# A helical minibinder against a Planctomycetota glycosyl hydrolase

## The starting design and its site

The starting design was a 69-residue helical minibinder, modelled against a secreted glycosyl hydrolase from Planctomycetota with its second and third helices lying on a patch of strands and loops. All structures and binding effects described here were computed, and confirming them would take experiments.

Target sequence, possibly a single domain of the protein: MQRREMIKLVSSGFLAMMTRSLARAETAQQKKKVLFFTRNVGYYHDIVKRKDPNELSFAEQRFVEIAGDMDVEVVCTKDGRVFDQDLSGYDAFAFYCNGDLTQPNDANEPPMSATGKERLLAAVRGGKGFLGFHSTCGCWRTPGDLYANAPREKVDPFLRMLGAEFLAHGPQQEASLTLVSHRLPPIASLGIAEGVAFYDEWYSMKNFNPDMHVILVQETRYLEGDCYRRPPFPCTWARREGEGHVFFTSMGHTEDVWTSPIFATFVTAGLNWVLKNVNVDLPANFSRVTPQADVLPAPPSKK

Starting binder sequence: MKRRKRKAIRRLYREMRKFIKTKKGKRLVKFIIKALRFGDKKTAMRFASQLDKKDRKRVEKLLEKFFEA

The predicted pose of the binder on its target:
């Protein structure tokens, strides 16, 4: 390319780049849109039950409020057929779900199809965000022994995307949580240097994806219940699934949790991650901060 | 756990029980005492930090005094 042609190309490219930069700045202020899916199969969590069919459940209302404070639009549904439709209008999905979502439930909410499950996972790999709450780690089930980890390739594809799988839970109680990362805004604004105690229905989990960036570690020493007789493990994390950003927290069982400023801060952090609102480096730290997380409790026994 | 430590923890428990009256506070005191029995200062302070502001300030003072002894 001759020098004159090079100068011409540089000048034209600069103007086009400036125009595209202004268009991207304007687009970046456009509202992000999240689909909040709350279909439960088997046990139906009270926090997502709509007591009046014309009104949102407590968790749906709180999520809309938290997201609204971030100028994020939320579409709430319990209809699994949404995943058979065009998903291009959503920037992320949020789930508060339980059980095999491809099966019928007592509430007669249309199930997700097998194709819908594959479409959801492909959308996340393609760049859409995923935010999971509480019992969502109990959606579907990896085949095999309940009290055993499976090889990574055998873990249910949804649970593998999420980063872990439900094993069991004990009673509602305070847990000691260790905060191992402040990187994701607005977590640092909590003013919590090293950890916090928090009242919830705490899980025991398995089949952890080691590529996660752990944020909260669930300490197990003082938790009451046999399912916690194991080393500490992650209860809140961020990870990548292809081009998509995934966030999970096991918190969220009750109205008191959903009104907590601590919980709201982690939901806001999750939305920032899954919507790509922030440019932060979240390297994998699972093996460093929870080196024994794959050690599971003994199965229940009667002696 | 040494006899002296057990006695001191029991006295601390009774002291906290004198002014902590809420259901939440009573749960937290139980966990604070559990952590102290394991010599786990960090976790005891973590549970104490969740007390209501008035009770929290008093309990944190008691715990700091306990750890200095």
């Amino acid at each position: 390319m001759q020098r004159r042609e090079m100068i011409k190309l540089v000048s034209s490219g600069f103007l086009a780049m400036m125009t595209r930069s202004l268009a991207r700045a304007e687009t970046a202020q456009q509202k992000k849109k999240v689909l909040f899916f709350t279909r439960n199969v088997g046990y139906y969590h009270d926090i997502v039950k709509r007591k009046d069919p014309n009104e949102l459940s407590f968790a749906e209302q709180r999520f809309v409020e938290i997201a609204g404070d971030m100028d994020v639009e939320v579409v709430c549904t319990k209809d699994g057929r949404v995943f058979d439709q065009d998903l291009s209008g959503y920037d992320a999905f949020a789930f508060y779900c339980n059980g095999d979502l491809t099966q019928p439930n007592d509430a007669n909410e249309p199930p997700m199809s097998a194709t819908g499950k594959e479409r959801l996972l492909a959308a996340v790999r393609g760049g859409k965000g995923f935010l999971g709450f509480h019992s969502t780690c109990g959606c579907w089930r990896t085949p095999g022994d309940l009290y055993a980890n499976a090889p990574r390739e055998k873990v249910d594809p949804f649970l593998r995307m999420l980063g872990a799988e439900f094993l069991a839970h004990g009673p509602q109680q305070e847990a000691s949580l260790t905060l191992v990362s402040h990187r994701l805004p607005p977590i640092a604004s909590l003013g919590i240097a090293e950890g916090v105690a928090f009242y919830d229905e705490w899980y025991s989990m398995k089949n952890f994806n080691p590529d996660m960036h752990v944020i909260l570690v669930q300490e197990t020493r003082y938790l009451e219940g046999d399912c916690y007789r194991r080393p500490p493990f992650p209860c809140t994390w961020a990870r990548r699934e292809g081009e998509g950003h995934v966030f999970f927290t096991s918190m969220g069982h009750t109205e008191d949790v959903w009104t907590s400023p601590i919980f709201a801060t982690f939901v806001t952090a999750g939305l920032n991650w899954v919507l790509k609102n922030v440019n932060v480096d979240l390297p994998a730290n699972f093996s460093r901060v929870t080196p024994q997380a794959d050690v599971l409790p003994a199965p229940p026994s009667k002696k | 756990m040494k006899r002296r430590k057990r006695k001191a923890i029991r006295r601390l428990y009774r002291e906290m029980r004198k002014f902590i009256k809420t259901k939440k506070g009573k749960r937290l005191v139980k966990f604070i005492i559990k952590a102290l029995r394991f010599g786990d200062k960090k976790t005891a302070m973590r549970f104490a930090s969740q007390l209501d502001k008035k009770d929290r300030k008093r309990v944190e003072k008691l715990l700091e005094k306990f750890f200095e002894a």

On binder helix 2, R27, L28 and F31 gathered around target E174, with R27 forming a salt bridge to it and also resting against target Y199. Binder K30 and K34 paired with target E224. The ring of target Y222 was surrounded by binder A35, F38, T43 and F47, along with the loop residue D40, which hydrogen-bonded to it. Binder F38 also touched target R221.

On helix 3, binder K42 lay against target E194, while binder R46 hydrogen-bonded to target S176, T178 and the backbone of L177 and covered G195 and V196. Binder F47 and Q50 met target A197, and F47 reached target E174 as well.

Each mutant was made from, and compared with, the best design up to that point, called the template.

## Helix 4 and the contacts with target R221, A197 and E174

What L63I produced in the prediction was tighter binding. Position 63 lay on binder helix 4, where neither leucine nor isoleucine kept up any contact with the target. Elsewhere, binder R27 settled against target E174, its salt-bridge partner. Branching nearer the backbone may have adjusted the binder's own packing, but the contacts did not explain the gain. This mutant became the template.

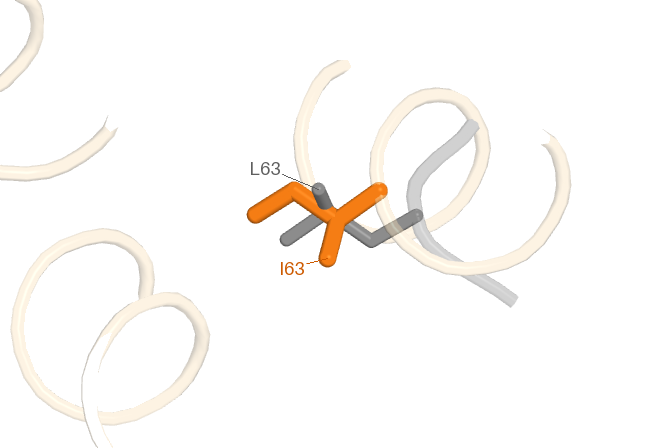
Binder substitution L63I, with the old side chain gray and the new one orange; target residues, blue in close-ups, were too distant to be drawn here. Only one of the repeated predictions is pictured each time, with dashes for its possible hydrogen bonds; a bond that most other predictions lack is treated as absent in the text.

The computed binding verdict on F38N with Q50R was an improvement. On helix 2, binder N38 kept the phenylalanine's contacts with target R221 and Y222 and added a hydrogen bond to R221. On helix 3, binder R50 stayed against target A197, as the glutamine had, and gained a hydrogen bond to its backbone. An amide can accept a hydrogen bond from arginine, and arginine can donate one to a backbone carbonyl, so either substitution could have helped. Both were carried forward.

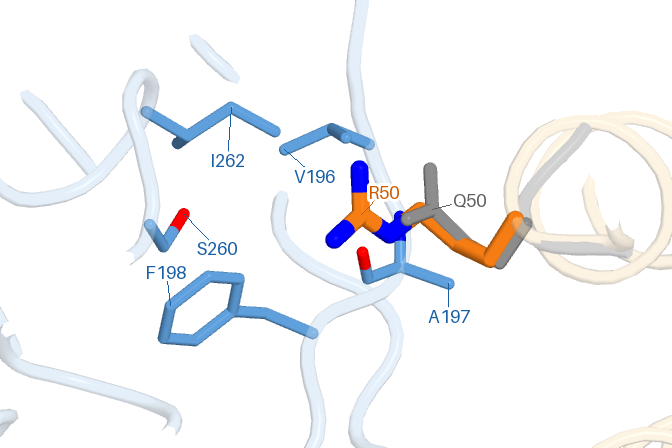
Binder substitution Q50R, shown with target V196, A197, F198, S260 and I262.

With F31L in place, the target was predicted to be engaged better than by the template. Leucine on helix 2 touched target E174 just as phenylalanine had, but its surroundings shifted. Binder R50 traded its hydrogen bond to the backbone of target A197 for a salt bridge with E174, binder F47 came against target Y222, and binder K30 lost its salt bridge to target E224. The smaller side chain may have given its neighbours room to rearrange. L31 joined the template.

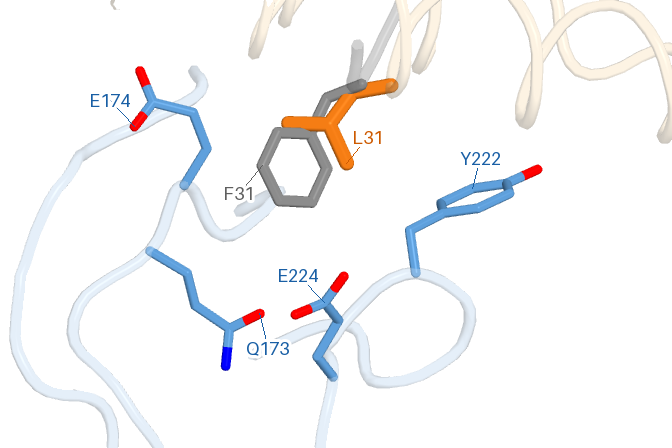
Binder substitution F31L, shown with target Q173, E174, Y222 and E224.

R27K together with K42Q produced far weaker predicted binding. In the template, binder R27 on helix 2 had paired with target E174 and leaned on Y199, while binder K42 on helix 3 had touched target E194. The mutant could not be placed reliably on the target, so its contacts were unknown. Lysine lacks the flat, forked tip with which arginine meets carboxylates and rings, and glutamine removed a positive charge beside a glutamate. Either change might have been costly, and neither was kept.

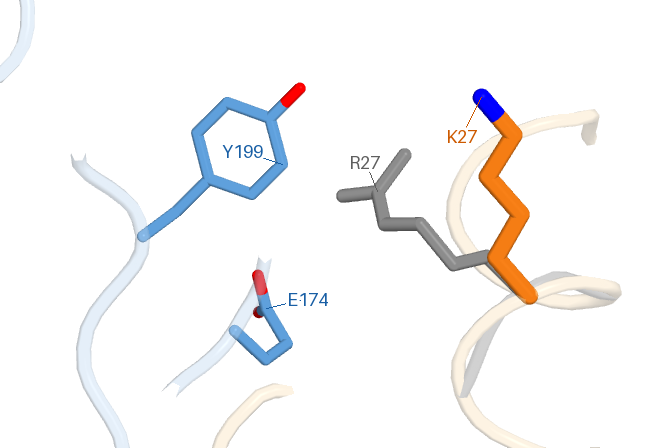
Binder substitution R27K, with the mutant laid onto the template's pose beside target E174 and Y199.

## Helix 3, the target strands and Y222

For R46Y in the binder, the modelled verdict was steady binding. The arginine had hydrogen-bonded to target S176 and T178 and to the backbones of L177 and E194. Tyrosine gave these up, bonded to the backbone of target G195 and lay across G195, V196 and A197. Covering this stretch of strand with a ring apparently made up for the lost polar network. The template kept R46.

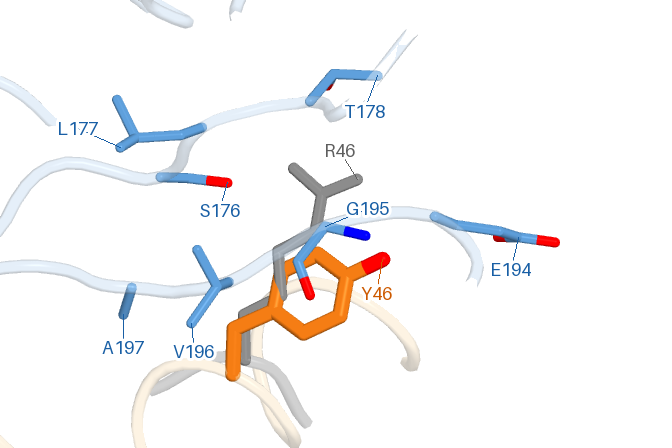
Binder substitution R46Y, shown with target S176 to T178 and E194 to A197.

With T43S in place, computed engagement of the target was far worse than with the template. Binder T43 had rested against target Y222, and the serine mutant yielded no trustworthy bound arrangement. Serine keeps the hydroxyl of threonine and lacks only a methyl group, which suggested that this methyl filled an important space beside the tyrosine ring. T43 stayed.

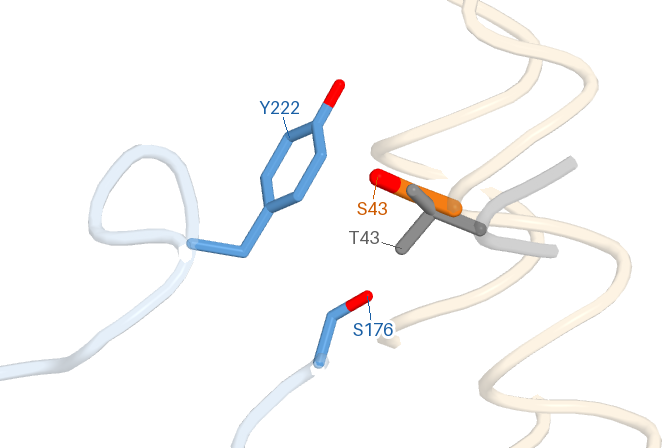
Binder substitution T43S, shown with target S176 and Y222.

What R46I and R50A jointly produced was tighter predicted binding. Binder I46 replaced the arginine's hydrogen bonds with close contact along target S176 and E194 to A197. Binder A50 still touched target A197 but could not form the salt bridge to E174. Elsewhere, binder D40 gained a salt bridge with target R221, binder K42 a hydrogen bond to target T178, and binder R27 closer contact with target E174, while binder F47 left target E174 and Y222.

Removing two long, charged side chains may have let helix 3 sit more comfortably on the strands, although this mutant alone could not show which removal mattered. Both substitutions entered the template.

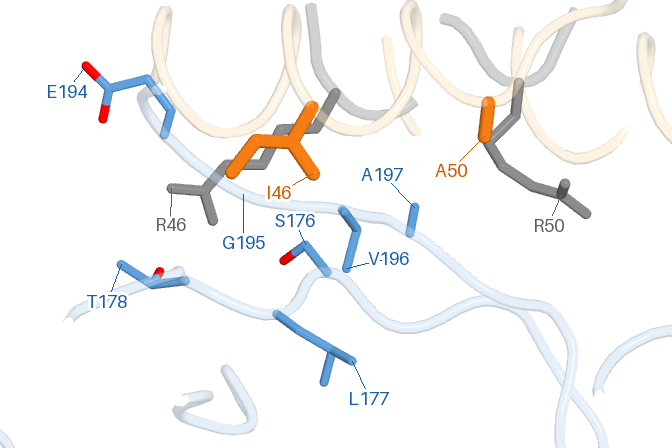
Binder substitutions R46I and R50A, shown with target S176 to T178 and E194 to A197.

## Helix 2 and the target loop around Y222 and E224

The predicted verdict for K34A was unchanged binding. Binder K34 had touched target Y222 and formed a salt bridge with E224. Alanine kept only the tyrosine contact, and binder F47 returned to that ring. The salt bridge seemed to contribute little on balance, as is common when water competes for charged groups. The template retained K34.

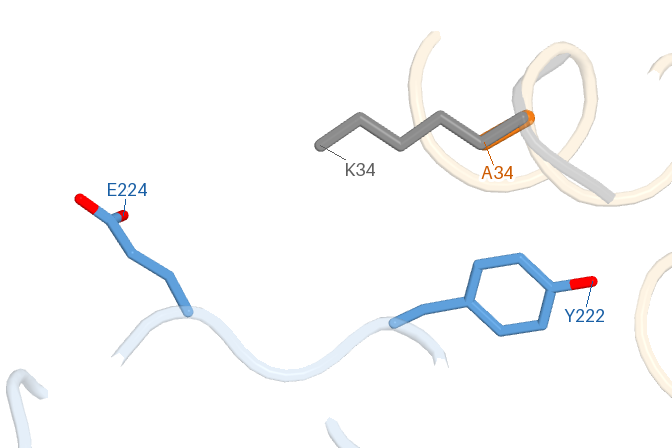
Binder substitution K34A, shown with target Y222 and E224.

With K24E and A35I both on helix 2, the target was expected to be bound far more weakly than by the template. Binder K24 had only grazed target E174, and E24 made no lasting contact. Binder I35 met target Y222, as alanine had, but other contacts disappeared: binder L31 with target E174, binder K34 with target Y222, and the hydrogen bond from binder K42 to target T178. Binder F47 moved against target E174.

The bulkier isoleucine may have wedged the surfaces apart, and the new glutamate may have been repelled by target E174. The pair was dropped.

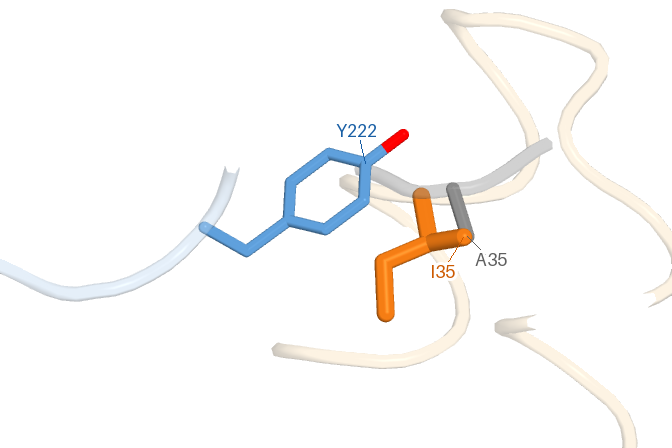
Binder substitution A35I, shown with target Y222.

K34T produced essentially unaltered binding in the model. Like the lysine, threonine touched target Y222, but being short and uncharged it made no salt bridge to E224. This supported the inference that the charge at binder position 34 was dispensable. The template did not change.

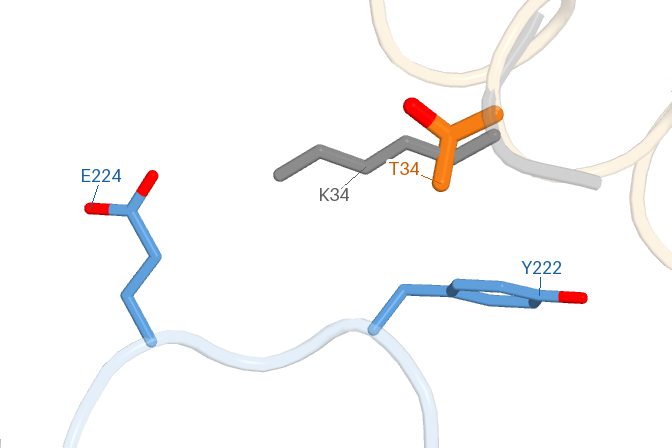
Binder substitution K34T, shown with target Y222 and E224.

The computed verdict on K34M with A50L was worsened binding. Binder M34 kept contact with target Y222 and lost the pairing with E224. On helix 3, binder L50 reached target F198 in addition to A197. Binder F47 picked up target E174 and Y222, while binder I46 lost touch with target E194.

Because position 34 had tolerated other uncharged residues, the larger side chain at 50 was the likelier cause, though it was not tested alone. Added contacts did not by themselves make a better design, and neither substitution was kept.

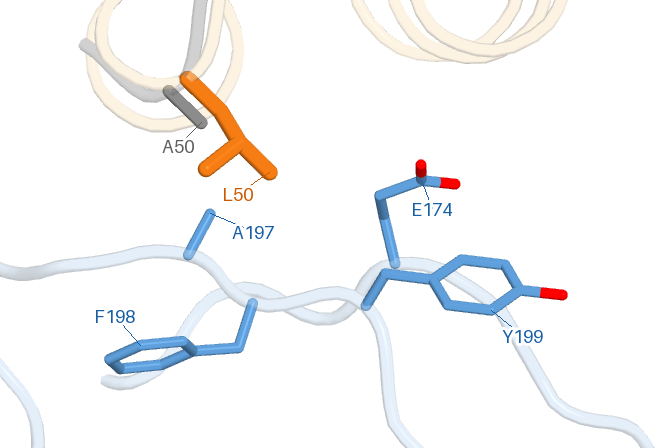
Binder substitution A50L, shown with target E174, A197, F198 and Y199.

With K34L in place, the target was predicted to be engaged about as well as by the template. Leucine preserved the contact with target Y222 and gave up the salt bridge to E224. A sizeable nonpolar side chain thus appeared acceptable here, which cast further suspicion on A50L in the preceding mutant. K34 remained.

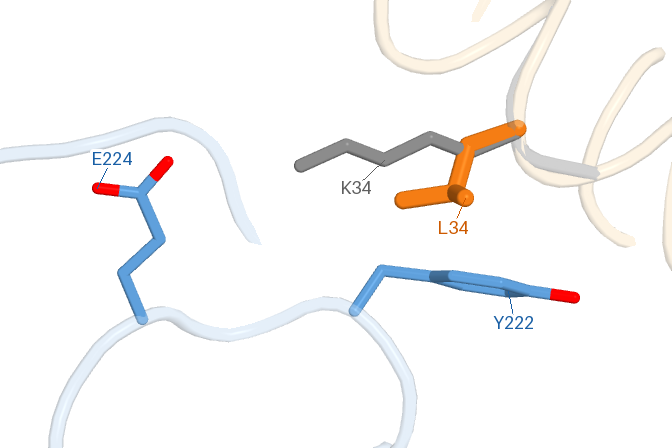
Binder substitution K34L, shown with target Y222 and E224.

## Helix 1 and the face formed by helices 2 and 3

What R6E produced was no appreciable change in computed binding. Position 6 lay on binder helix 1, and neither arginine nor glutamate had a persistent partner on the target. That probably explained why even a charge reversal was tolerated. The substitution was not carried forward.

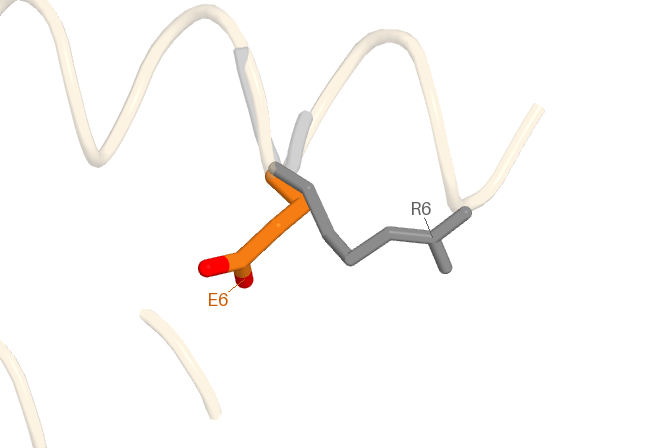
Binder substitution R6E, with no target residue near enough to be drawn.

For R27Y with A50Q, the modelled verdict was weaker binding. Binder Y27 still lay against target E174 and Y199, but a hydrogen bond to the E174 backbone replaced the arginine's salt bridge. Binder Q50 touched target A197, as alanine had, and binder F47 shifted from target A175 to E174. The lost charge pair, the added bulk at 50, or both could have accounted for the decline. The template kept R27 and A50.

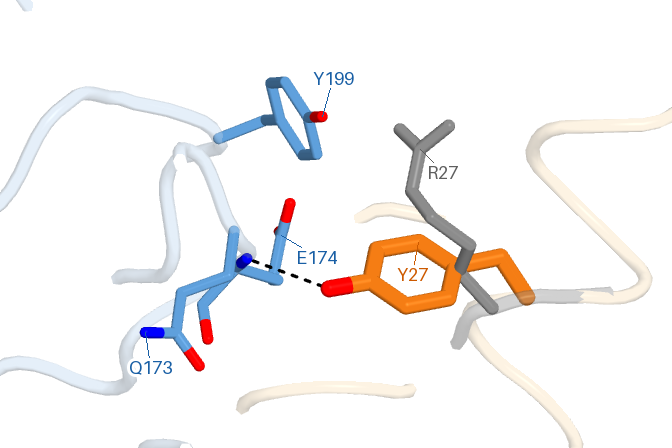
Binder substitution R27Y, shown with target Q173, E174 and Y199.

With A35I alone, predicted engagement of the target was worse than with the template. Isoleucine again took alanine's place against target Y222, and the same rearrangement followed. Binder L31, K34 and K42 lost their respective contacts with target E174, Y222 and T178, and binder F47 gained target E174. A35I was therefore enough to cause these shifts, consistent with crowding at the tyrosine. The larger drop when K24E accompanied it suggested that the glutamate carried a further cost. A35 stayed.

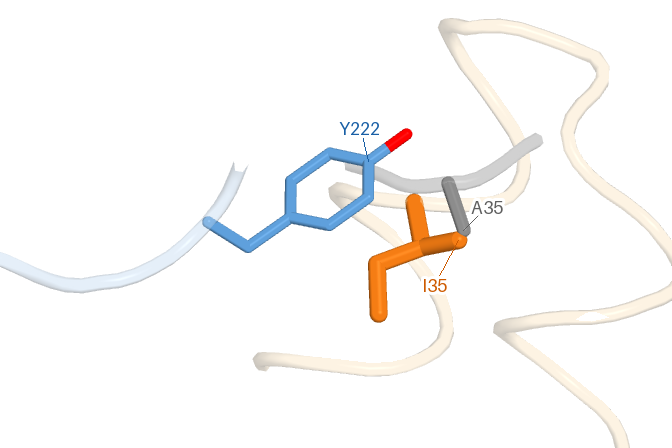
Binder substitution A35I beside target Y222.

Restoring arginine with I46R produced about the same predicted binding. Where isoleucine had simply covered the strands, binder R46 hydrogen-bonded to target S176, T178 and the backbones of L177 and E194, and formed a salt bridge with E194. Binder K42 lost its bond to target T178, and binder F47 moved from target A175 to Y222.

The new polar bonds may have been offset by the cost of stripping water from arginine. Since the two residues performed alike alongside A50, the earlier gain from R46I with R50A probably owed more to R50A. The template kept I46.

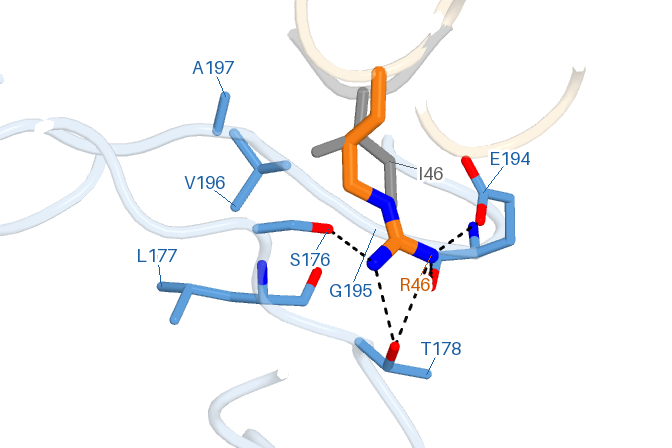
Binder substitution I46R, shown with target S176 to T178 and E194 to A197.

## The whole interface

The best design overall was the template that emerged from R46I with R50A. It differed from the start by F31L, F38N, R46I, Q50A and L63I, and it was predicted to bind far better, with a confidently modelled interface.

Final binder sequence: MKRRKRKAIRRLYREMRKFIKTKKGKRLVKLIIKALRNGDKKTAMIFASALDKKDRKRVEKLIEKFFEA

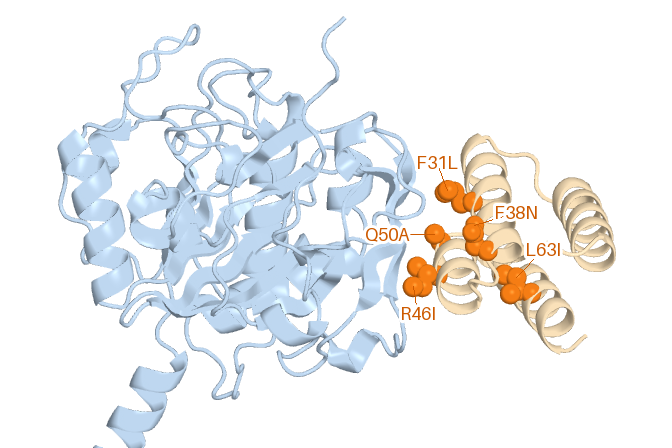
The whole final complex, with the target pale blue, the binder pale orange and the side chains that differed from the start as orange spheres.

Around target Y222, the predictions favored a close fit, with a small alanine at binder position 35 and threonine at 43. Binder D40 hydrogen-bonded to that tyrosine and joined N38 in making polar contacts with target R221, although D40 was never varied and N38 arrived in a pair. At target E174, they favored leucine over phenylalanine at binder position 31 and the retention of R27, whose replacements were tested only alongside other substitutions.

Along the target strands, binder position 46 accepted isoleucine, arginine or tyrosine, each covering target G195 and V196, while alanine appeared to suit position 50 best, opposite target A197. Binder K42 and F47 completed this face. Position 34 accepted alanine, threonine or leucine in place of lysine, and away from the interface isoleucine was preferred to leucine at 63.

The predictions argued against enlarging binder A35 to isoleucine or trimming T43 to serine. Less certainly, they also disfavored bulk at 50, a negative charge at 24, and replacing R27 or K42.